# Fitting a nanobody to an acyl carrier protein

How do you cover exposed leucines when charged side chains surround them? That was the problem on this acyl carrier protein from Cryobacterium, where a greasy helical patch lay among aspartates, glutamates and arginines. All structures and binding effects here were computed, so they may be mistaken.

Target: MNEQDARAAVHAAIGQVAPDVDTEDLVETSRLRQDLELDSLDFLRLIETISQATGVDVPERDYTQVSTVKGLVEYVAAHG

Starting nanobody: QVQLQESGGGLVQAGGSLRLSCVASGRTLGNRLMVWFRQAPGKERKFVAAIQRGGTLYAESVKGRFTISRDNAKNTVHLQMNSLKPEDTAVYYCHSFRSRTLEDYWGKGTQVTVSS

The two are predicted to dock like this:
């Protein structure tokens, strides 16, 4: 899918998993765990939310590629 | 150090059930995030189900059919798999995350084969 649609899906998923995060102020280089303070279960929940919304699965091998908002957007765009 | 050993895999017909177990040794599981992953032939390892003190999470493809549970007295995590489908055929791995890193304790896996 295109990057704009991928970004929208990722931002929506972040808003579902972490409703306290203001996605309008979301910095693309934000690290999901360290900066957005998602714990390991929240991270897995985010990946599953994106899979449901976009059909894009992130295998365990690729978890390191999706540690930032930008990395996740790029991954969804490339695989969607 | 934690060592994980899976068991309970086998061959089953579609619609059947299996119960997988993952026994930890070396340290108690406690509040650790415990996760089942699976790897189908020729595919990457993918998330199946997770359990932590605060709740459970399931991949959409298994929701309603699989149940993850924990028995801290036996230091064991279970995956009850019902209504099995051929697409559930995979090696199933038990995994333990450390809280601040993705440091890996993996089992050796147990084979589940679902025939049509």
């Amino acid at each position: 899918m295109n990057e704009q649609d991928a970004r929208a899906a990722v931002h929506a998923a972040i808003g579902q998993v972490a409703p306290d995060v203001d996605t309008e102020d979301l910095v693309e280089t934000s690290r999901l765990r360290q900066d957005l303070e998602l714990d390991s279960l929240d991270f897995l929940r985010l990946i599953e939310t994106i899979s449901q919304a976009t059909g894009v699965d992130v295998p365990e091998r690729d978890y390191t590629q999706v540690s930032t908002v930008k990395g996740l957007v790029e991954y969804v765009a490339a695989h969607g | 150090q934690v060592q994980l050993q899976e068991s309970g895999g086998g061959l089953v017909q579609a619609g059947g059930s299996l119960r997988l177990s993952c026994v930890a040794s070396g340290r108690t599981l406690g509040n650790r995030l415990m996760v089942w992953f699976r790897q189908a032939p020729g595919k990457e390892r993918k998330f199946v189900a997770a359990i932590q003190r605060g709740g459970t999470l399931y991949a959409e493809s298994v929701k309603g059919r699989f149940t993850i549970s924990r028995d801290n007295a036996k230091n064991t995590v279970h995956l009850q798999m019902n209504s099995l489908k051929p697409e559930d055929t995979a090696v199933y791995y038990c995994h333990s995350f450390r809280s601040r890193t993705l440091e890996d304790y993996w089992g050796k896996g147990t084979q589940v084969t679902v025939s049509s």

Numbering runs sequentially along each chain, without an antibody scheme. Every mutation was in the binder.

## Round 1

Asn31Leu and Arg32Asn changed CDR1 residues with no lasting target contact, while Gln52Gly removed a CDR2 side chain resting on target Leu41. The set was predicted to be harmless but no improvement, so the starting design remained the running best. None of the new residues engaged the target, suggesting that the glutamine's contact was dispensable.

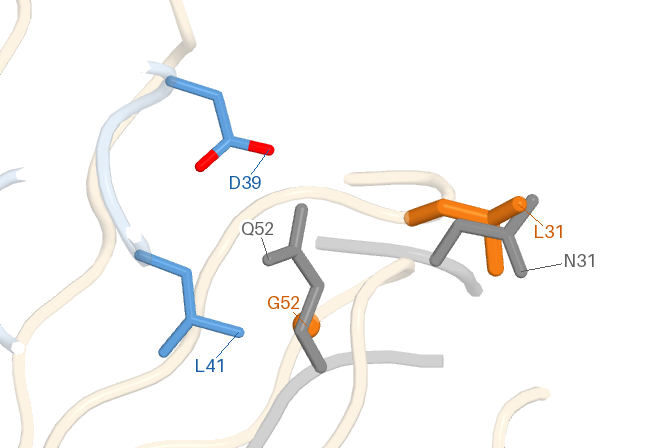
Gln52Gly and Asn31Leu with target Asp39 and Leu41; old side chains are gray, new ones orange and target residues blue. Throughout, dashed lines are the polar contacts of just the one model drawn; a bond that most other predictions lack is treated as absent in the text.

## Round 2

Leu57Arg replaced a CDR2 residue lying against target Leu41, Leu44 and Arg45, and Arg98Lys altered an unengaged CDR3 position. Predicted affinity was far lower. The variant could not be placed reliably. A positive charge beside two leucines and an arginine was the likelier culprit.

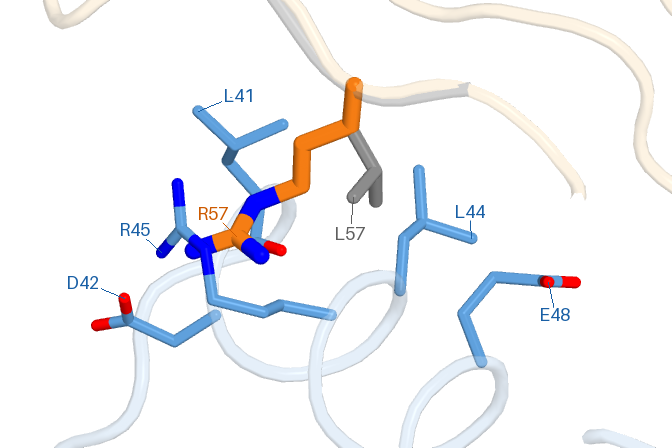
Leu57Arg, overlaid on the earlier pose, with target Leu41, Leu44 and Arg45.

## Round 3

In CDR2, Ala50Met enlarged a residue grazing target Leu41 and Leu44, and Ala59Thr changed one brushing target Glu48. This pair was predicted to be harmful. No dependable pose emerged, possibly because methionine needed more room than the leucines left.

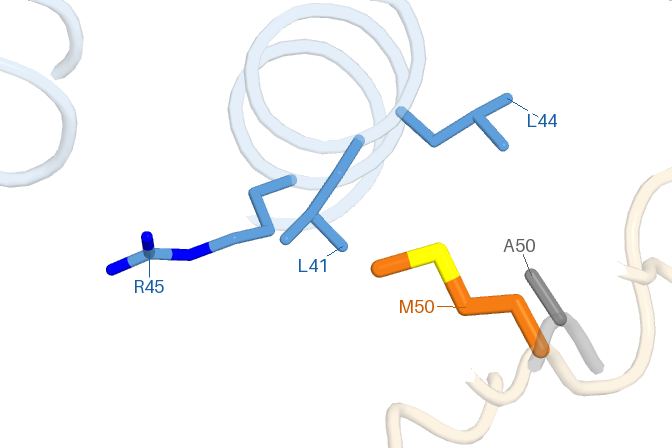
Ala50Met with target Leu41, Leu44 and Arg45.

## Round 4

This round combined Leu33Ile, Leu57Ile, Ala59Pro and Arg100Tyr. Leu33 in CDR1 had touched target Ser40 and Leu41, and Leu57 had covered target Leu41, Leu44 and Arg45. Ala59 had skimmed target Glu48, while Arg100 in CDR3 had no steady partner.

The combination was predicted to be helpful and became the running best. Both isoleucines and the proline kept the old contacts, Tyr100 grazed target Thr64, and binder Phe97 gained target Leu44, although binder Arg98 now sat near target Arg33. Stiffer side chains may have improved the fit, but no single mutation could be credited.

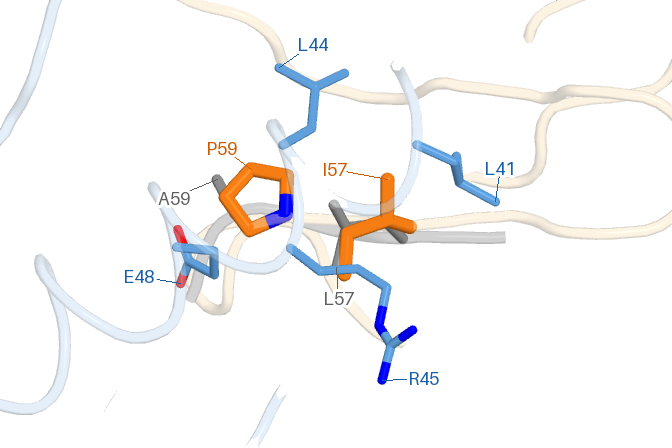
Leu57Ile and Ala59Pro with target Leu41, Leu44, Arg45 and Glu48.

## Round 5

Next came Gly55Ala, Tyr58Glu and Pro59Glu in CDR2, plus Tyr100Thr. The old contacts were all light: Gly55 with target Leu41, Tyr58 and Pro59 with target Glu48, and Tyr100 with target Thr64.

Predicted affinity fell sharply. Glu58 and Thr100 had no stable contacts, and binder Ile57 lost target Leu44. Adding two acids near target Glu48 may have disturbed the neighboring hydrophobic packing.

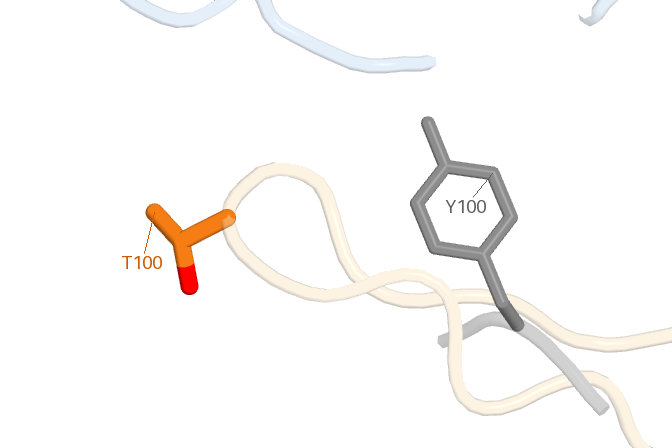
Tyr100Thr, with the old binder overlaid on the new pose.

## Round 6

Arg98Glu reversed the charge beside target Arg33, and Thr101Val changed a CDR3 residue that had no regular partner. Predicted affinity was higher, and both mutations joined the running best. Glu98 settled against target Ser40 while Val101 remained unengaged, so relief of repulsion between the arginines was the most plausible explanation.

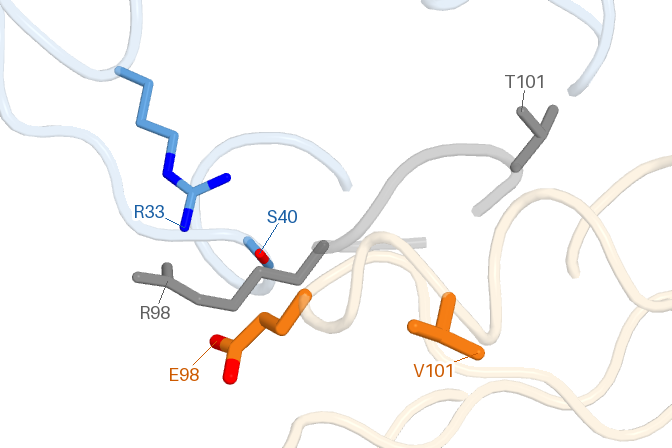
Arg98Glu and Thr101Val with target Arg33 and Ser40.

## Round 7

Ile33Val shortened a residue touching target Ser40 and Leu41, Pro59Met replaced one skimming target Glu48, and Glu98Phe replaced one against target Ser40. Together they were predicted to be very harmful. Val33 no longer reached Leu41, Phe98 found no partner, and binder Ile57 lost target Leu44. Poorer coverage of the leucines probably contributed.

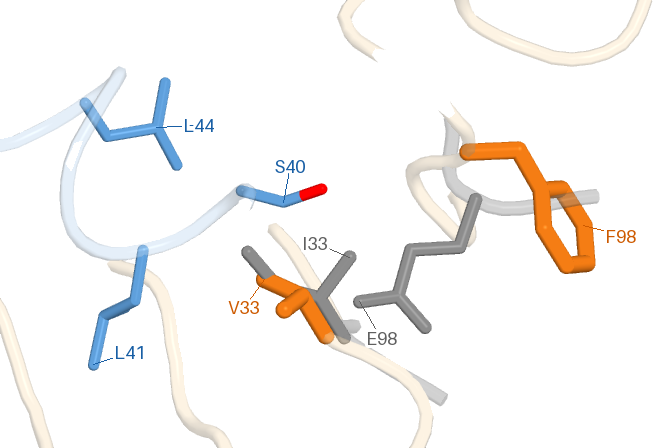
Ile33Val and Glu98Phe with target Ser40, Leu41 and Leu44.

## Round 8

The mutations were Gly55Pro, Phe97Leu and Leu102Ile. Gly55 had only brushed target Leu41. In CDR3, Phe97 had rested on target Ser40 and Leu44, and Leu102 had no consistent contact.

Predicted affinity rose, making this the running best. Pro55 pressed against target Leu41, and Ile102 grazed target Glu60. Leu97 kept the phenylalanine's partners, added target Tyr63 and formed a backbone hydrogen bond to target Ser40.

Elsewhere, binder Tyr100 gained target Leu32 and a hydrogen bond to the target's Arg33 backbone, and binder Arg45 formed a salt bridge with target Glu60. The smaller leucine may have let CDR3 seat more closely, though its effect was not isolated.

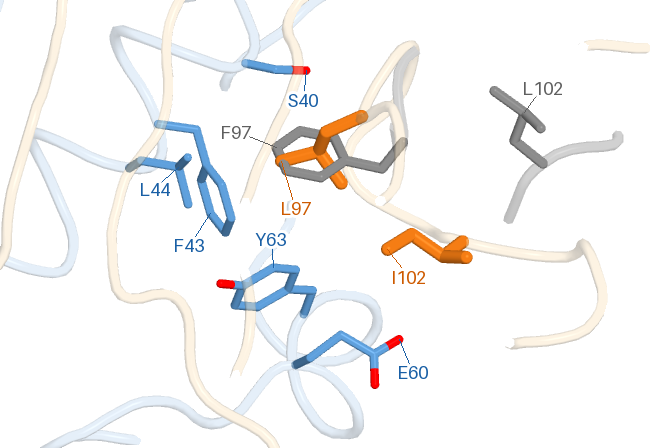
Phe97Leu and Leu102Ile with target Ser40, Phe43, Leu44, Glu60 and Tyr63.

## Round 9

Ile51Glu, Pro55Asn, Pro59Ala and Leu97Val went in together. Ile51 had lightly touched target Leu41, Pro55 had leaned on it, and Pro59 had grazed target Glu48. Leu97 had engaged target Ser40, Leu44 and Tyr63.

The result was a much lower predicted affinity. Val97 only skimmed Ser40, Glu51 lost contact, Asn55 held Leu41 loosely, and binder Tyr100 lost target Leu32 and its bond to Arg33. Valine was probably too short, and polar groups a poor match for Leu41.

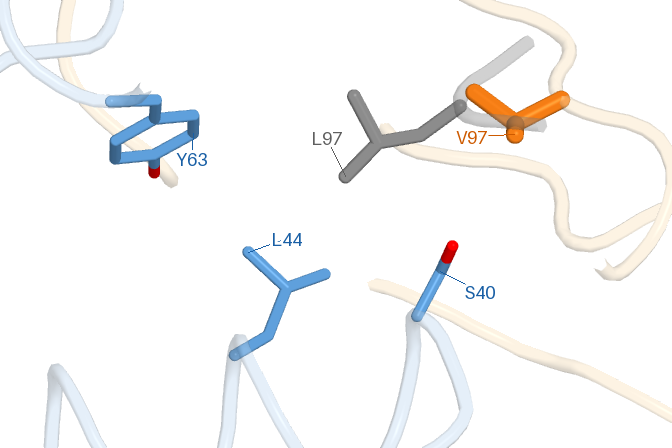
Leu97Val with target Ser40, Leu44 and Tyr63.

## Round 10

Val35Ala trimmed a CDR1 residue resting on target Leu44, while Ser99Lys lengthened a CDR3 residue brushing target Arg33 and Ser40. These were predicted to be strongly harmful. Lys99 gained backbone hydrogen bonding with Ser40, but binder residues 35, 57 and 97 all lost Leu44. The new polar contacts apparently could not pay for uncovering that leucine.

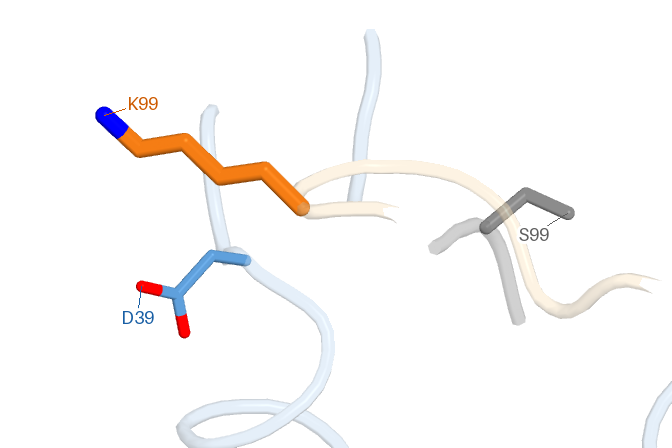
Ser99Lys with target Asp39, the old binder overlaid on the new pose.

## Round 11

Gln52Leu changed a residue grazing target Asp39 and Leu41, and Ile57Leu restored the original residue over target Leu41, Leu44 and Arg45. Tyr100Gly removed a side chain that by now touched target Leu32, Arg33, Ser40, Phe43 and Ser67 and hydrogen-bonded to the backbone of target Arg33 and Leu38.

Predicted affinity dropped steeply. Leu57 kept its partners and Leu52 still grazed Asp39, but Gly100 held nothing, and binder Leu97 lost target Tyr63 and its hydrogen bond. The missing tyrosine was the likeliest cause.

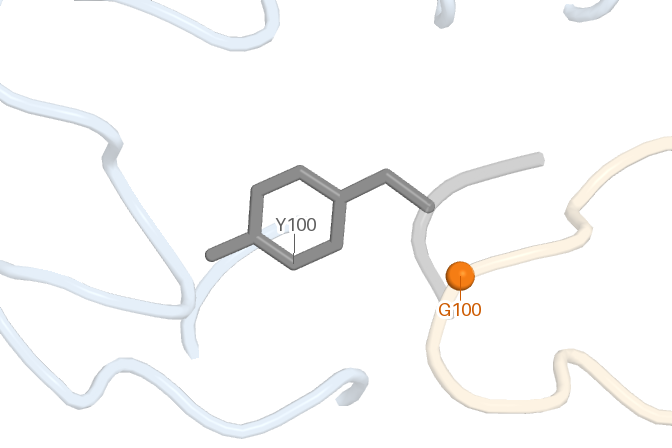
Tyr100Gly, with the old binder overlaid on the new pose.

## Round 12

Ala50Met, beside the target's two leucines, was combined with Ser99Ile, near target Arg33 and Ser40, and Tyr100Ile, at the tyrosine's network of contacts. The trio was predicted to be severely harmful. No trustworthy pose was found. Isoleucine lacks tyrosine's ring and hydroxyl, though crowding by Met50 could also have mattered.

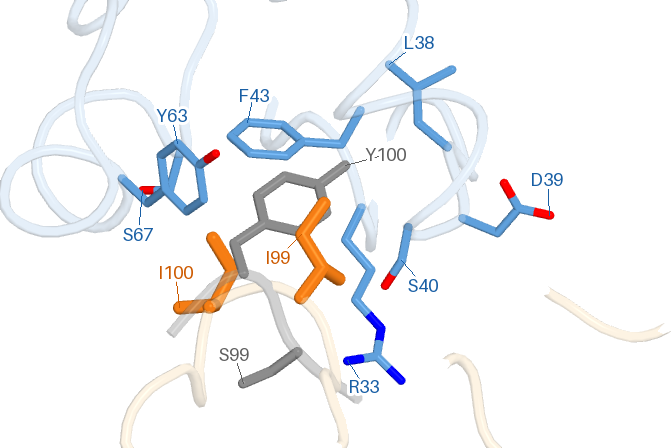
Tyr100Ile and Ser99Ile with target Arg33, Leu38, Ser40 and Phe43.

## Round 13

Ile33Leu, Pro55Gly and Pro59Ala restored starting residues, alongside Tyr100Lys. Ile33 and Pro55 had both touched target Leu41, Pro59 had skimmed target Glu48, and Tyr100 had bridged target Leu32, Arg33 and Phe43.

Predicted affinity was far lower. Lys100 found no partner, Leu33 kept only target Ser40, and Gly55 just brushed Leu41. Two parts of the interface seemed to have loosened at once.

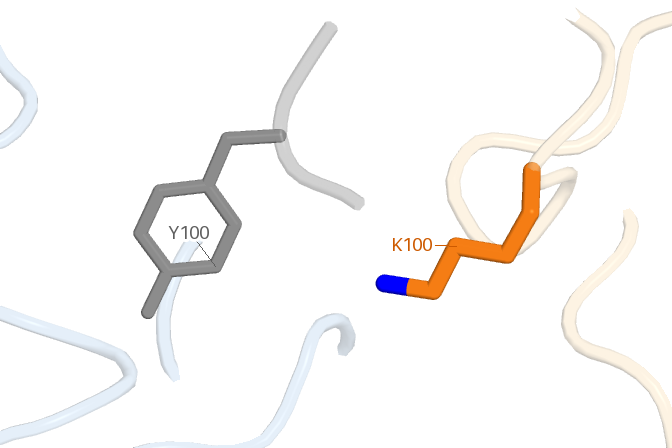
Tyr100Lys, with the old binder overlaid on the new pose.

## Round 14

Tyr100Lys, at the same well-connected position, was paired with Pro59Glu, at the edge of target Glu48. A large loss of affinity was predicted. Lys100 again went unengaged, binder Val101 lost target Thr64, and Glu59 sat near the like-charged Glu48. Lost tyrosine contacts and acid repulsion could both have contributed.

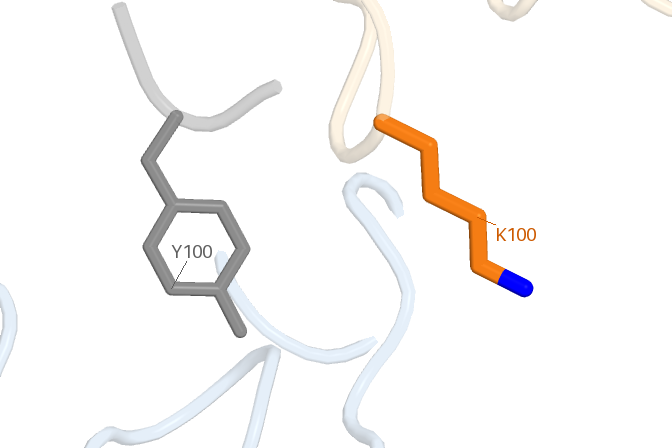
Tyr100Lys, with the old binder superimposed on this variant's pose.

## Round 15

This variant carried Val35Pro, Ile57Tyr, Glu98His and Ile102Pro. Val35 and Ile57 had both covered target Leu44, Glu98 had made a backbone hydrogen bond to target Arg33, and Ile102 had grazed target Glu60.

The set was predicted to be very harmful. Its pose was too uncertain for contacts to explain why, though prolines can distort a backbone and tyrosine may have been too bulky at 57.

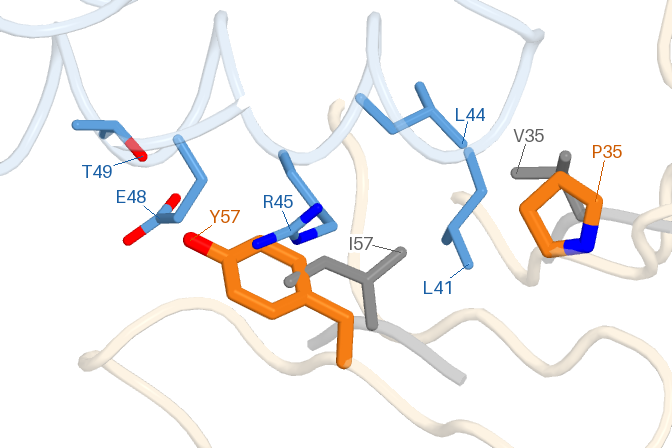
Ile57Tyr and Val35Pro with target Leu41, Leu44, Arg45 and Glu48.

## Round 16

Ile33Leu changed the residue against target Ser40 and Leu41, Glu98Asp shortened the one bonded to target Arg33, and Ser99Gly stripped the one brushing Arg33 and Ser40.

Predicted affinity was lower. Leu33 kept both partners and Gly99 gained a backbone hydrogen bond to Ser40, but Asp98 lost the bond to Arg33. Binder Val35, Tyr100 and Val101 also each lost a contact, suggesting a subtly poorer fit.

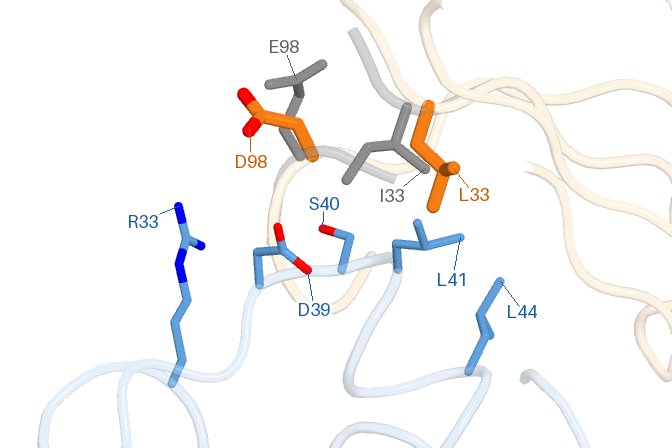
Ile33Leu and Glu98Asp with target Arg33, Ser40, Leu41 and Leu44.

## What the predictions favor

The best design overall came from round 8 and carried the mutations of rounds 4, 6 and 8. Its predicted affinity was far higher than the start's, with a confidently modelled interface.

Final nanobody: QVQLQESGGGLVQAGGSLRLSCVASGRTLGNRIMVWFRQAPGKERKFVAAIQRGPTIYPESVKGRFTISRDNAKNTVHLQMNSLKPEDTAVYYCHSLESYVIEDYWGKGTQVTVSS

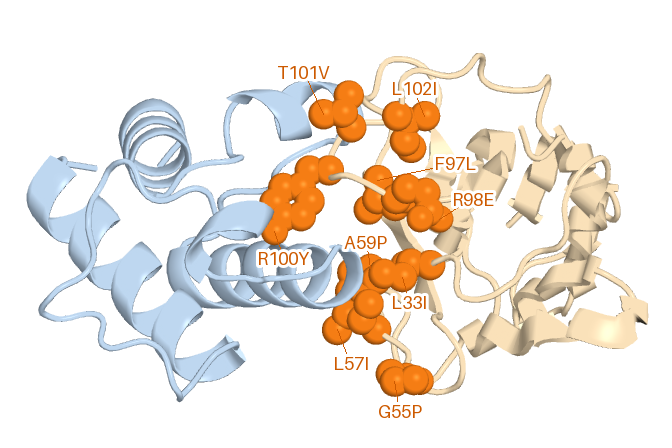
The final complex, with the target pale blue, the binder pale orange and mutated side chains as orange spheres.

The predictions favored compact hydrophobic cover for target Leu41 and Leu44, supplied by binder Ile33, Val35, Pro55, Ile57 and Leu97. In CDR3 they favored glutamate over arginine at 98, near target Arg33, and tyrosine at 100, where it offered both packing and hydrogen bonds to the target backbone.

The unmutated framework carried the rest. Binder Glu44, Arg45 and Lys46 formed salt bridges with target Arg61, Glu60 and Asp57, respectively, while binder Phe37, Phe47 and Trp106 added aromatic packing.

The changes to avoid, all judged in combinations, were replacing Tyr100, shrinking residues 33, 35 or 97, adding bulk at 50 or 57, and placing acids near target Glu48.